Nanobody variants against the small subunit of exodeoxyribonuclease 7

Our target was the small subunit of exodeoxyribonuclease 7, a bacterial enzyme that degrades single-stranded DNA. The site was largely helical, with an acidic loop near the amino terminus and a short turn between helices.

The target sequence: MSEEQPTFEENLATLETIVAQLEQGDIPLEQALTQFQKGVALSKELQTTLQDAEKTLTTMMNDSDQEVAFETPQGGTGDAD

The starting nanobody: QLQLVESGGGLVQAGGSLRLSCTASGFPLFLGWFRQGPGKEREFVASIAAAVPYTYYADSVKGRFTISRDNAKNTLYLQMNSLKSEDTAVYYCATATGTEYSPRTVESYEYWGKGTRVTVSS

Backbone model:
């Protein structure tokens, strides 16, 4: 239940750092696999953040049209469970 | 195996400058400087990403301190200019390879040096 939440920019910087280290090719294989796994997880978090922002924007545009009943606060991810 | 050795601390007059160095090996994602004044908790000063040119500074040092690194020498630097008495502290070098990535947060840093003392006199 940790409170430390890196910002979107901090997560992106971390991802860029991981990619740059992997591209250099000096990193030992075991550490490279760990860093790759962290990069994949972080990429998914960034994608989720962008999808939530897109949904919020879509909701705001529907409110601007003043024709759409809106009752669904953010309940989670999309689907795929 | 991952050893961090700070150097460059000392006594300096207010308004003066010091340059801290830290040797660090391995493949950290971030390297940082933290400090602890008397009776205070350790606080963030500056950090830099290991392989891309992103830097981060505490508001209290922005414009006066500059963090840099030389990866060929495995060395992290902190150039401290316009020093104030409030900058008096033990300065620690730290590296993060860990599972959480906030370059400004003490908890993200896994390996720590023993510190180098900076005293700024008026």
């Amino acid at each position: 239940m940790s409170e430390e939440q890196p910002t979107f920019e901090e997560n992106l910087a971390t991802l860029e750092t991981i990619v740059a280290q992997l591209e250099q090719g000096d990193i030992p294989l075991e550490q490279a696999l760990t860093q790759f796994q962290k990069g994949v997880a972080l990429s998914k978090e960034l994608q989720t953040t962008l999808q939530d922002a897109e949904k919020t924007l879509t909701t705001m545009m529907n409110d601007s049209d003043q024709e759409v009943a809106f009752e669904t606060p953010q309940g989670g991810t999309g689907d795929a469970d | 195996q991952l050893q961090l050795v700070e150097s460059g601390g000392g006594l300096v007059q207010a308004g003066g400058s010091l340059r801290l160095s830290c040797t660090a090996s391995g493949f950290p994602l971030f390297l940082g400087w933290f400090r602890q004044g008397p009776g205070k908790e350790r606080e963030f000063v500056a950090s830099i990403a290991a392989a891309v040119p992103y830097t981060y500074y505490a508001d209290s040092v922005k414009g006066r301190f500059t963090i840099s690194r030389d990866n060929a020498k495995n060395t992290l630097y902190l150039q401290m200019n316009s020093l104030k008495s409030e900058d008096t502290a033990v300065y620690y070098c730290a590296t993060a390879t860990g599972t959480e990535y906030s370059p400004r947060t003490v908890e993200s840093y896994e390996y720590w040096g023993k510190g180098t003392r900076v005293t700024v006199s008026s």

All structures here were computed, and every statement about binding is a prediction drawn from them, with nothing measured. Numbering runs sequentially along each chain rather than by an antibody scheme.

We began with the starting nanobody as the running best. The first mutant changed Phe30 to Leu in its first binding loop, CDR1, and Val52 to Gln in CDR2. Phe30 had rested on target Thr14, and Val52 on target Glu16 and Thr17. Predicted affinity decreased relative to the running best. No reliable bound structure emerged, so we could not trace the loss to either change.

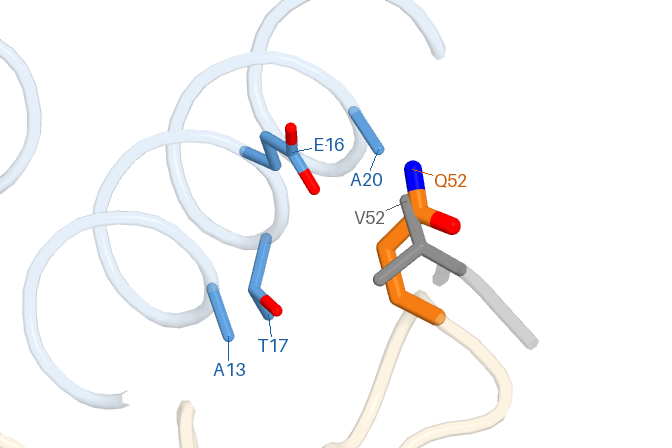
Val52 to Gln near target Ala13, Glu16, Thr17 and Ala20, with the old side chain gray, the new one orange and target residues blue. Throughout, dashed lines are the polar contacts of just the one model drawn; the text counts only contacts that most of the models share.

Next came Phe30 to Trp, with Tyr101 to Gly in CDR3. Phe30 had lain against target Thr14, while Tyr101 had only grazed target Pro6. The pair likely favored complex formation, and this became the running best. Trp30 leaned on target Ala13 and hydrogen-bonded to Thr14, plausibly because its ring offers both a broad surface and a donor. The backbones of Gly101 and Ser102 bonded to target Glu3 and Glu4, respectively, although Ala51 left target Ala20.

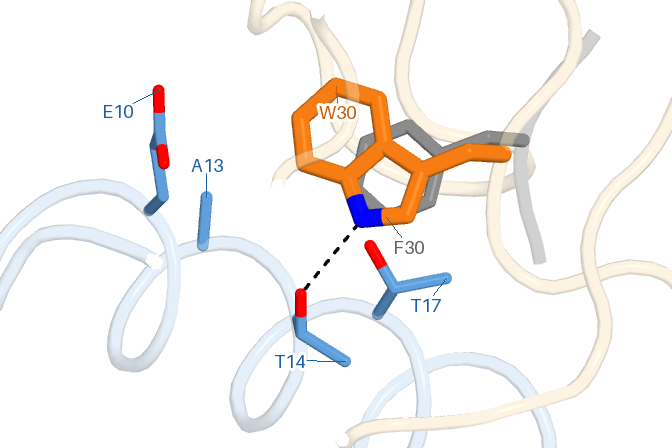
Phe30 to Trp, with target Glu10, Ala13, Thr14 and Thr17.

On that background, Val52 to Gln was paired with Gly98 to Tyr in CDR3. Val52 had touched target Glu16 and Thr17, and Gly98 had just reached target Lys38. Versus the running best, this mutant was predicted to be the weaker binder. Tyr98 lay against Lys38, but binder Thr97 lost its backbone hydrogen bond to that lysine, and Gln52 kept only the Glu16 contact. Either disturbance could have outweighed the contacts gained in CDR1.

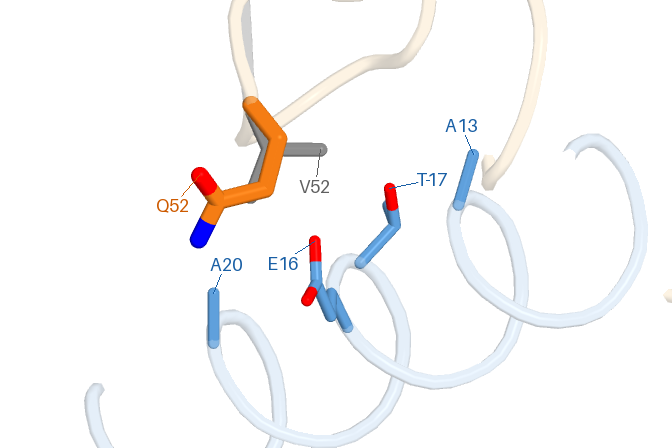
Val52 to Gln, beside target Ala13, Glu16, Thr17 and Ala20.

Ala96 to Leu altered a CDR3 residue that had no lasting contact with the target. We expected binding on par with the running best's, and the change was not kept. Leucine found no partner either, and a few contacts lost elsewhere apparently mattered little.

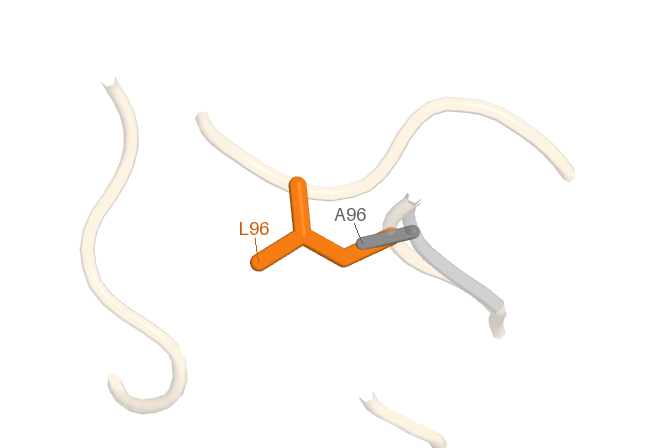
Ala96 to Leu, with no target residue near enough to draw.

Another mutant combined Leu29 to Ser in CDR1 with Ala50 to Asn in CDR2. Leu29 had sat against target Ile18, and Ala50 had brushed target Thr17 and Gln21. Grafting these onto the running best greatly loosened its predicted grip, and the nanobody could not be placed with confidence. Losing a hydrophobic pairing between leucine and isoleucine was one possible cause, and crowding by asparagine another.

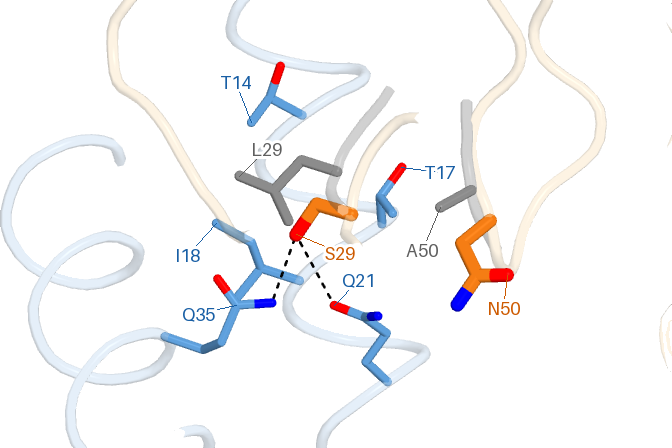
Leu29 to Ser and Ala50 to Asn, with target Thr14, Thr17, Ile18, Gln21 and Gln35.

Ser108 to Asn changed a CDR3 residue in glancing contact with target Glu3. This mutant was predicted to bind about as well as the running best, which stayed in place. Asn108 made no stable contact, and the backbone bond between binder Ser102 and target Glu4 disappeared without evident cost.

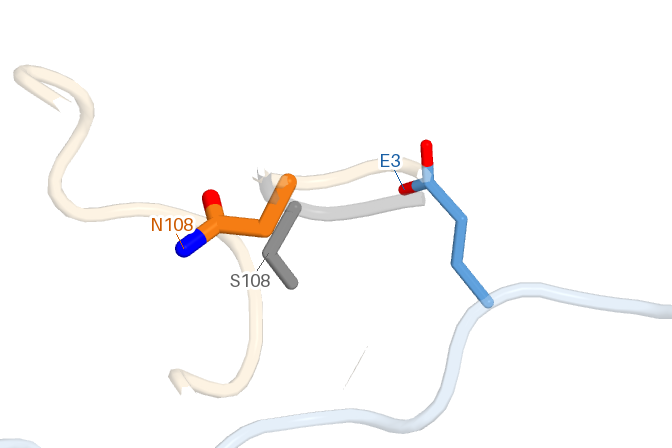
Ser108 to Asn, near target Glu3.

Gly101 to Tyr put the original residue back where glycine's backbone had bonded to target Glu3. Computed affinity increased over the running best, and the change was carried forward. Tyr101 now lay against target Glu4, perhaps supplying surface that glycine lacked. This mutant differed from the start only by Phe30 to Trp, so the net predicted gain belonged to the tryptophan.

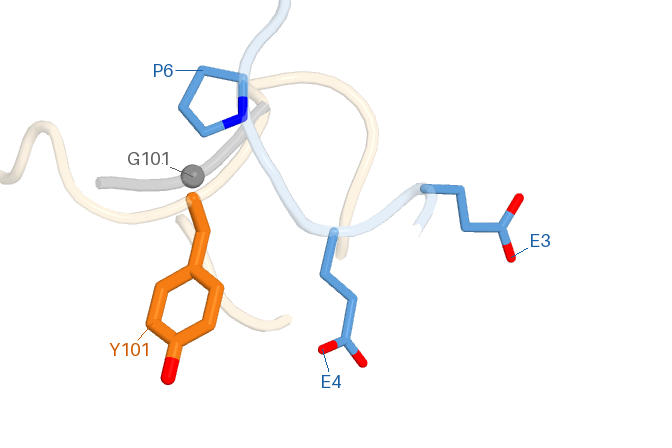
Gly101 to Tyr, with target Glu3, Glu4 and Pro6.

Then came Ala49 to Tyr in CDR2 and Arg104 to His in CDR3. Ala49 had skimmed target Thr17, and Arg104 had formed a salt bridge with target Glu10. In the model, the pair strongly disfavored complex formation and was dropped. Tyr49 hydrogen-bonded to target Thr14 and the Glu10 backbone and covered Ala13, while binder Trp30 lost its own Ala13 contact and Thr14 hydrogen bond. His104 scarcely reached Glu10. Competition with the tryptophan and loss of the salt bridge may both have hurt.

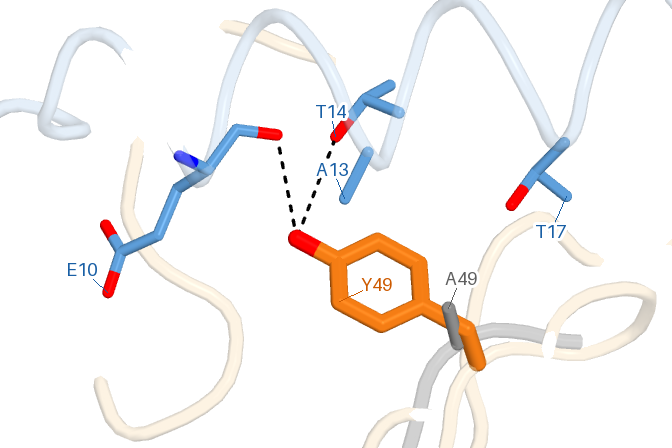
Ala49 to Tyr, among target Glu10, Ala13, Thr14 and Thr17.

Tyr54 to Thr, in CDR2, was tried with Ala96 to Lys. Tyr54 had touched target Ala13 and hydrogen-bonded to Glu16, while Ala96 had no regular partner. Versus the running best, this was predicted to be about an equally good binder, and it was not adopted. Thr54 retained only the Ala13 contact and Lys96 engaged nothing consistently, suggesting that the Glu16 bond was dispensable.

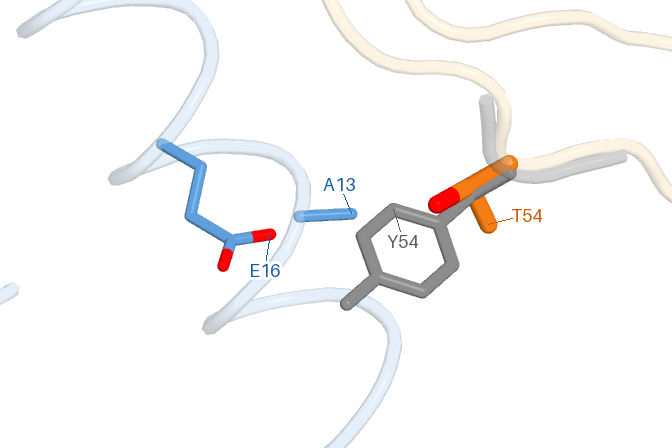
Tyr54 to Thr, beside target Ala13 and Glu16.

Trp30 to Gln replaced the ring that lay on target Ala13 and bonded to Thr14. We expected binding far weaker than the running best's, so tryptophan stayed. The complex had no trustworthy arrangement to inspect. Since glutamine can also donate a hydrogen bond, the missing ingredient was probably the large aromatic surface.

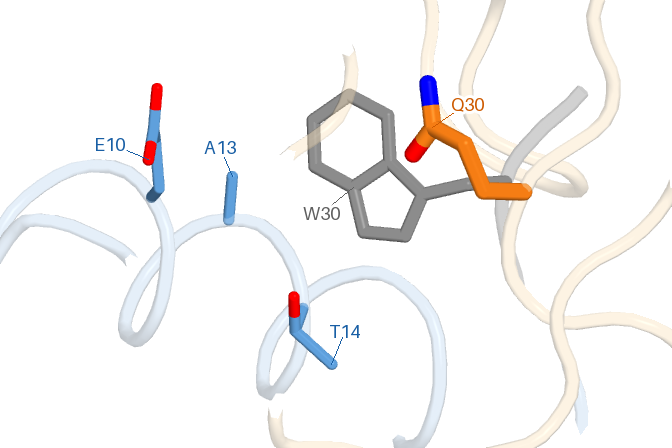
Trp30 to Gln, with target Glu10, Ala13 and Thr14.

Tyr54 to Thr appeared again, now with Ser108 to Ala. Tyr54 had contacted target Ala13 and Glu16, and Ser108 had no persistent contact in this background. Grafting the pair onto the running best improved its predicted grip, and both changes were kept. Thr54 touched Ala13, Ala108 had no steady partner, and binder Phe27 lost a backbone bond to target Gln35. These contacts did not explain the gain, and neither change was tested alone.

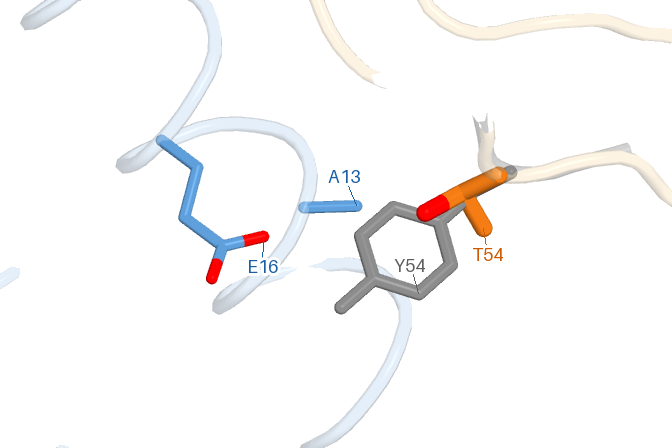
Tyr54 to Thr, near target Ala13 and Glu16.

Arg104 to Phe exchanged the residue that formed the salt bridge with target Glu10. The mutant was predicted to bind less tightly than the running best and was set aside. Phe104 still touched Glu10, but a neutral ring cannot pair with a carboxylate's charge. Together with the histidine mutant, this suggested that the positive charge mattered.

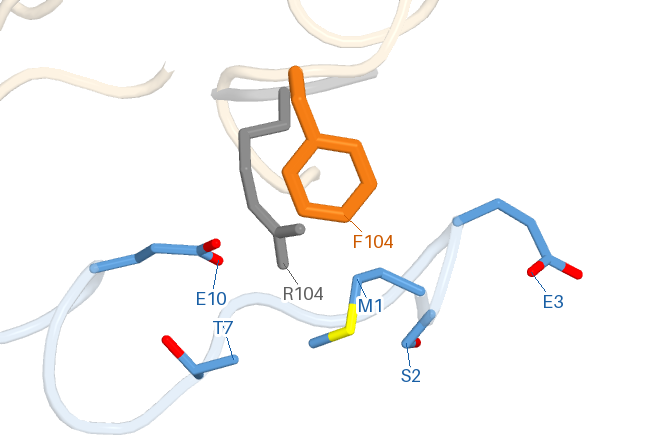
Arg104 to Phe, with target Met1, Ser2, Glu3, Thr7 and Glu10.

Phe27 to Pro in CDR1 came with Thr97 to Ala in CDR3. Phe27 had spread across target Asp26, Ile27, Pro28 and Gln31, and the Thr97 backbone had bonded to target Lys38. Modelled affinity fell against the running best, and neither change was retained. Ala97 preserved the backbone bond, whereas Pro27 reached only target Ile27 and Gln31. Thinner coverage of the turn was a plausible reason, though the two changes were not separated.

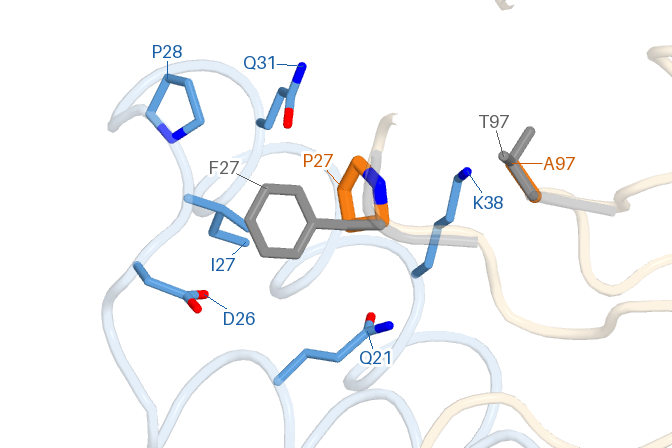
Phe27 to Pro and Thr97 to Ala, with target Gln21, Asp26, Ile27, Pro28, Gln31 and Lys38.

Ser102 to Gln altered a CDR3 residue that paired backbone to backbone with target Glu4 and hydrogen-bonded to Glu10. The change likely disfavored complex formation, so serine remained. Gln102 bonded to the backbones of target Glu3 and Gln5, but both original bonds vanished, and binder Tyr101 and Glu107 came away from Glu4. The longer side chain may have disrupted the fit between the two loops.

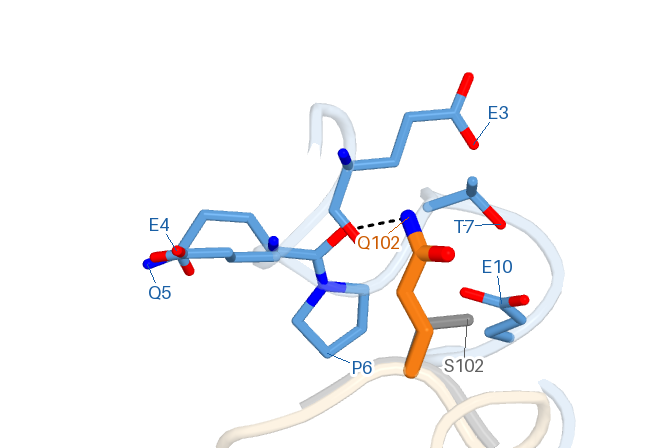
Ser102 to Gln, alongside target Glu3 through Thr7 and Glu10.

Trp30 to Leu returned us to the residue contacting target Ala13 and Thr14. Versus the running best, this mutant was predicted to be much the weaker binder, and it was discarded. No convincing binding geometry was found. Hydrophobicity alone seemed insufficient, as leucine has neither the flat ring nor the donor.

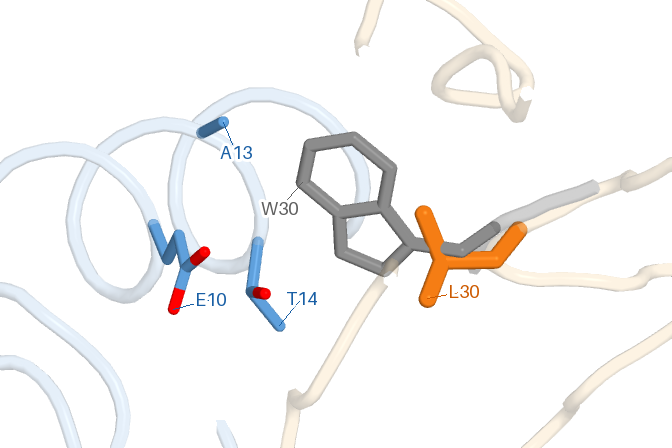
Trp30 to Leu, near target Glu10, Ala13 and Thr14.

Glu107 to Ser changed a CDR3 residue that had rested against target Glu4, placing two negative charges close together. We expected binding comparable to the running best's, and the change was not taken up. Ser107 hydrogen-bonded to Glu4. Perhaps relief of repulsion was offset by lost packing, or water already screened the charges.

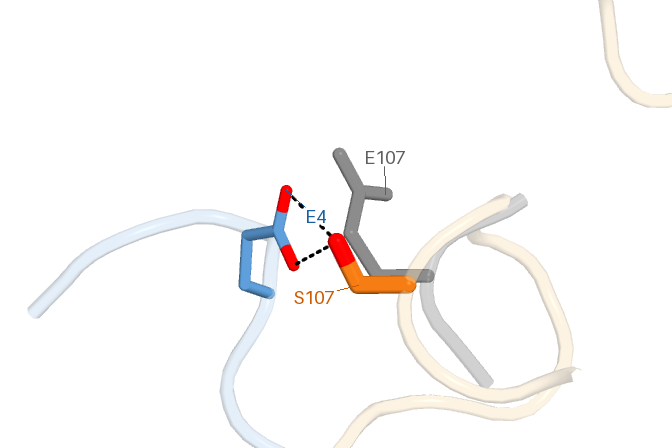
Glu107 to Ser, beside target Glu4.

Phe27 to Gln was combined with Ser102 to Tyr. Phe27 had covered the target's turn and Gln31, and Ser102 had bonded to target Glu4 and Glu10. Adding these to the running best sharply loosened its modelled grip. Gln27 bonded to target Gln21 but kept only Ile27 of its former partners. Tyr102 lay along the target's acidic loop and Glu10 without serine's bonds, and binder Tyr101 and Glu107 again lost Glu4. Both changes may have contributed.

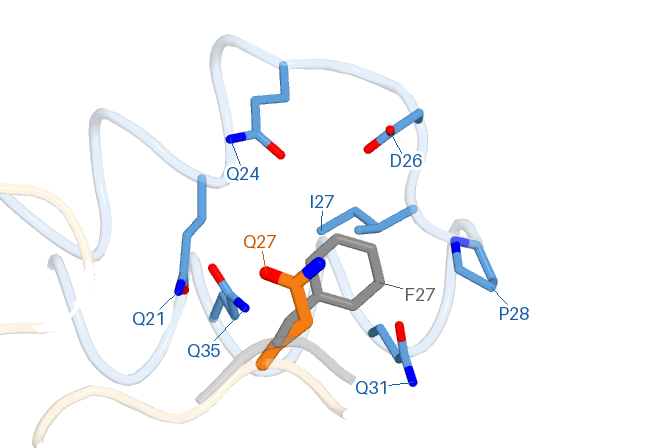
Phe27 to Gln, with target Gln21, Gln24, Asp26, Ile27, Pro28, Gln31 and Gln35.

The overall best therefore carried Phe30 to Trp, Tyr54 to Thr and Ser108 to Ala. It was predicted to bind far better than the start, although confidence in its interface was only moderate.

Its sequence: QLQLVESGGGLVQAGGSLRLSCTASGFPLWLGWFRQGPGKEREFVASIAAAVPTTYYADSVKGRFTISRDNAKNTLYLQMNSLKSEDTAVYYCATATGTEYSPRTVEAYEYWGKGTRVTVSS

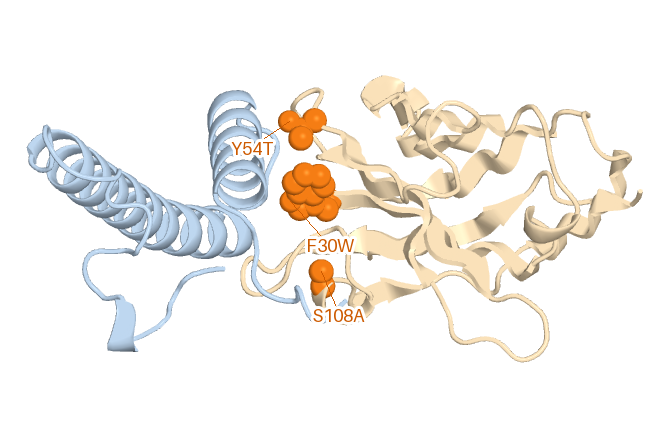
The whole final complex, with the target pale blue, the binder pale orange and side chains that differ from the start as orange spheres.

So what did this target want from a binder? Most clearly, the predictions favored tryptophan at binder position 30, packing against target Ala13 and bonding to Thr14. They also favored a positive Arg104 opposite target Glu10, and a small, polar Ser102 beside Tyr101 along the acidic loop. Paired changes gave less direct support for hydrophobic residues elsewhere: Phe27 over the target's turn, Leu29 on target Ile18 and Val52 against the helix. Thr54 and Ala108 were favored together, while positions 96 and 107 tolerated what was tried.

The predictions argued against leucine or glutamine at position 30, a neutral residue at 104 and a larger one at 102. More tentatively, they argued against bulk at 49 or 98, where new contacts came at the expense of a neighbor's hydrogen bond.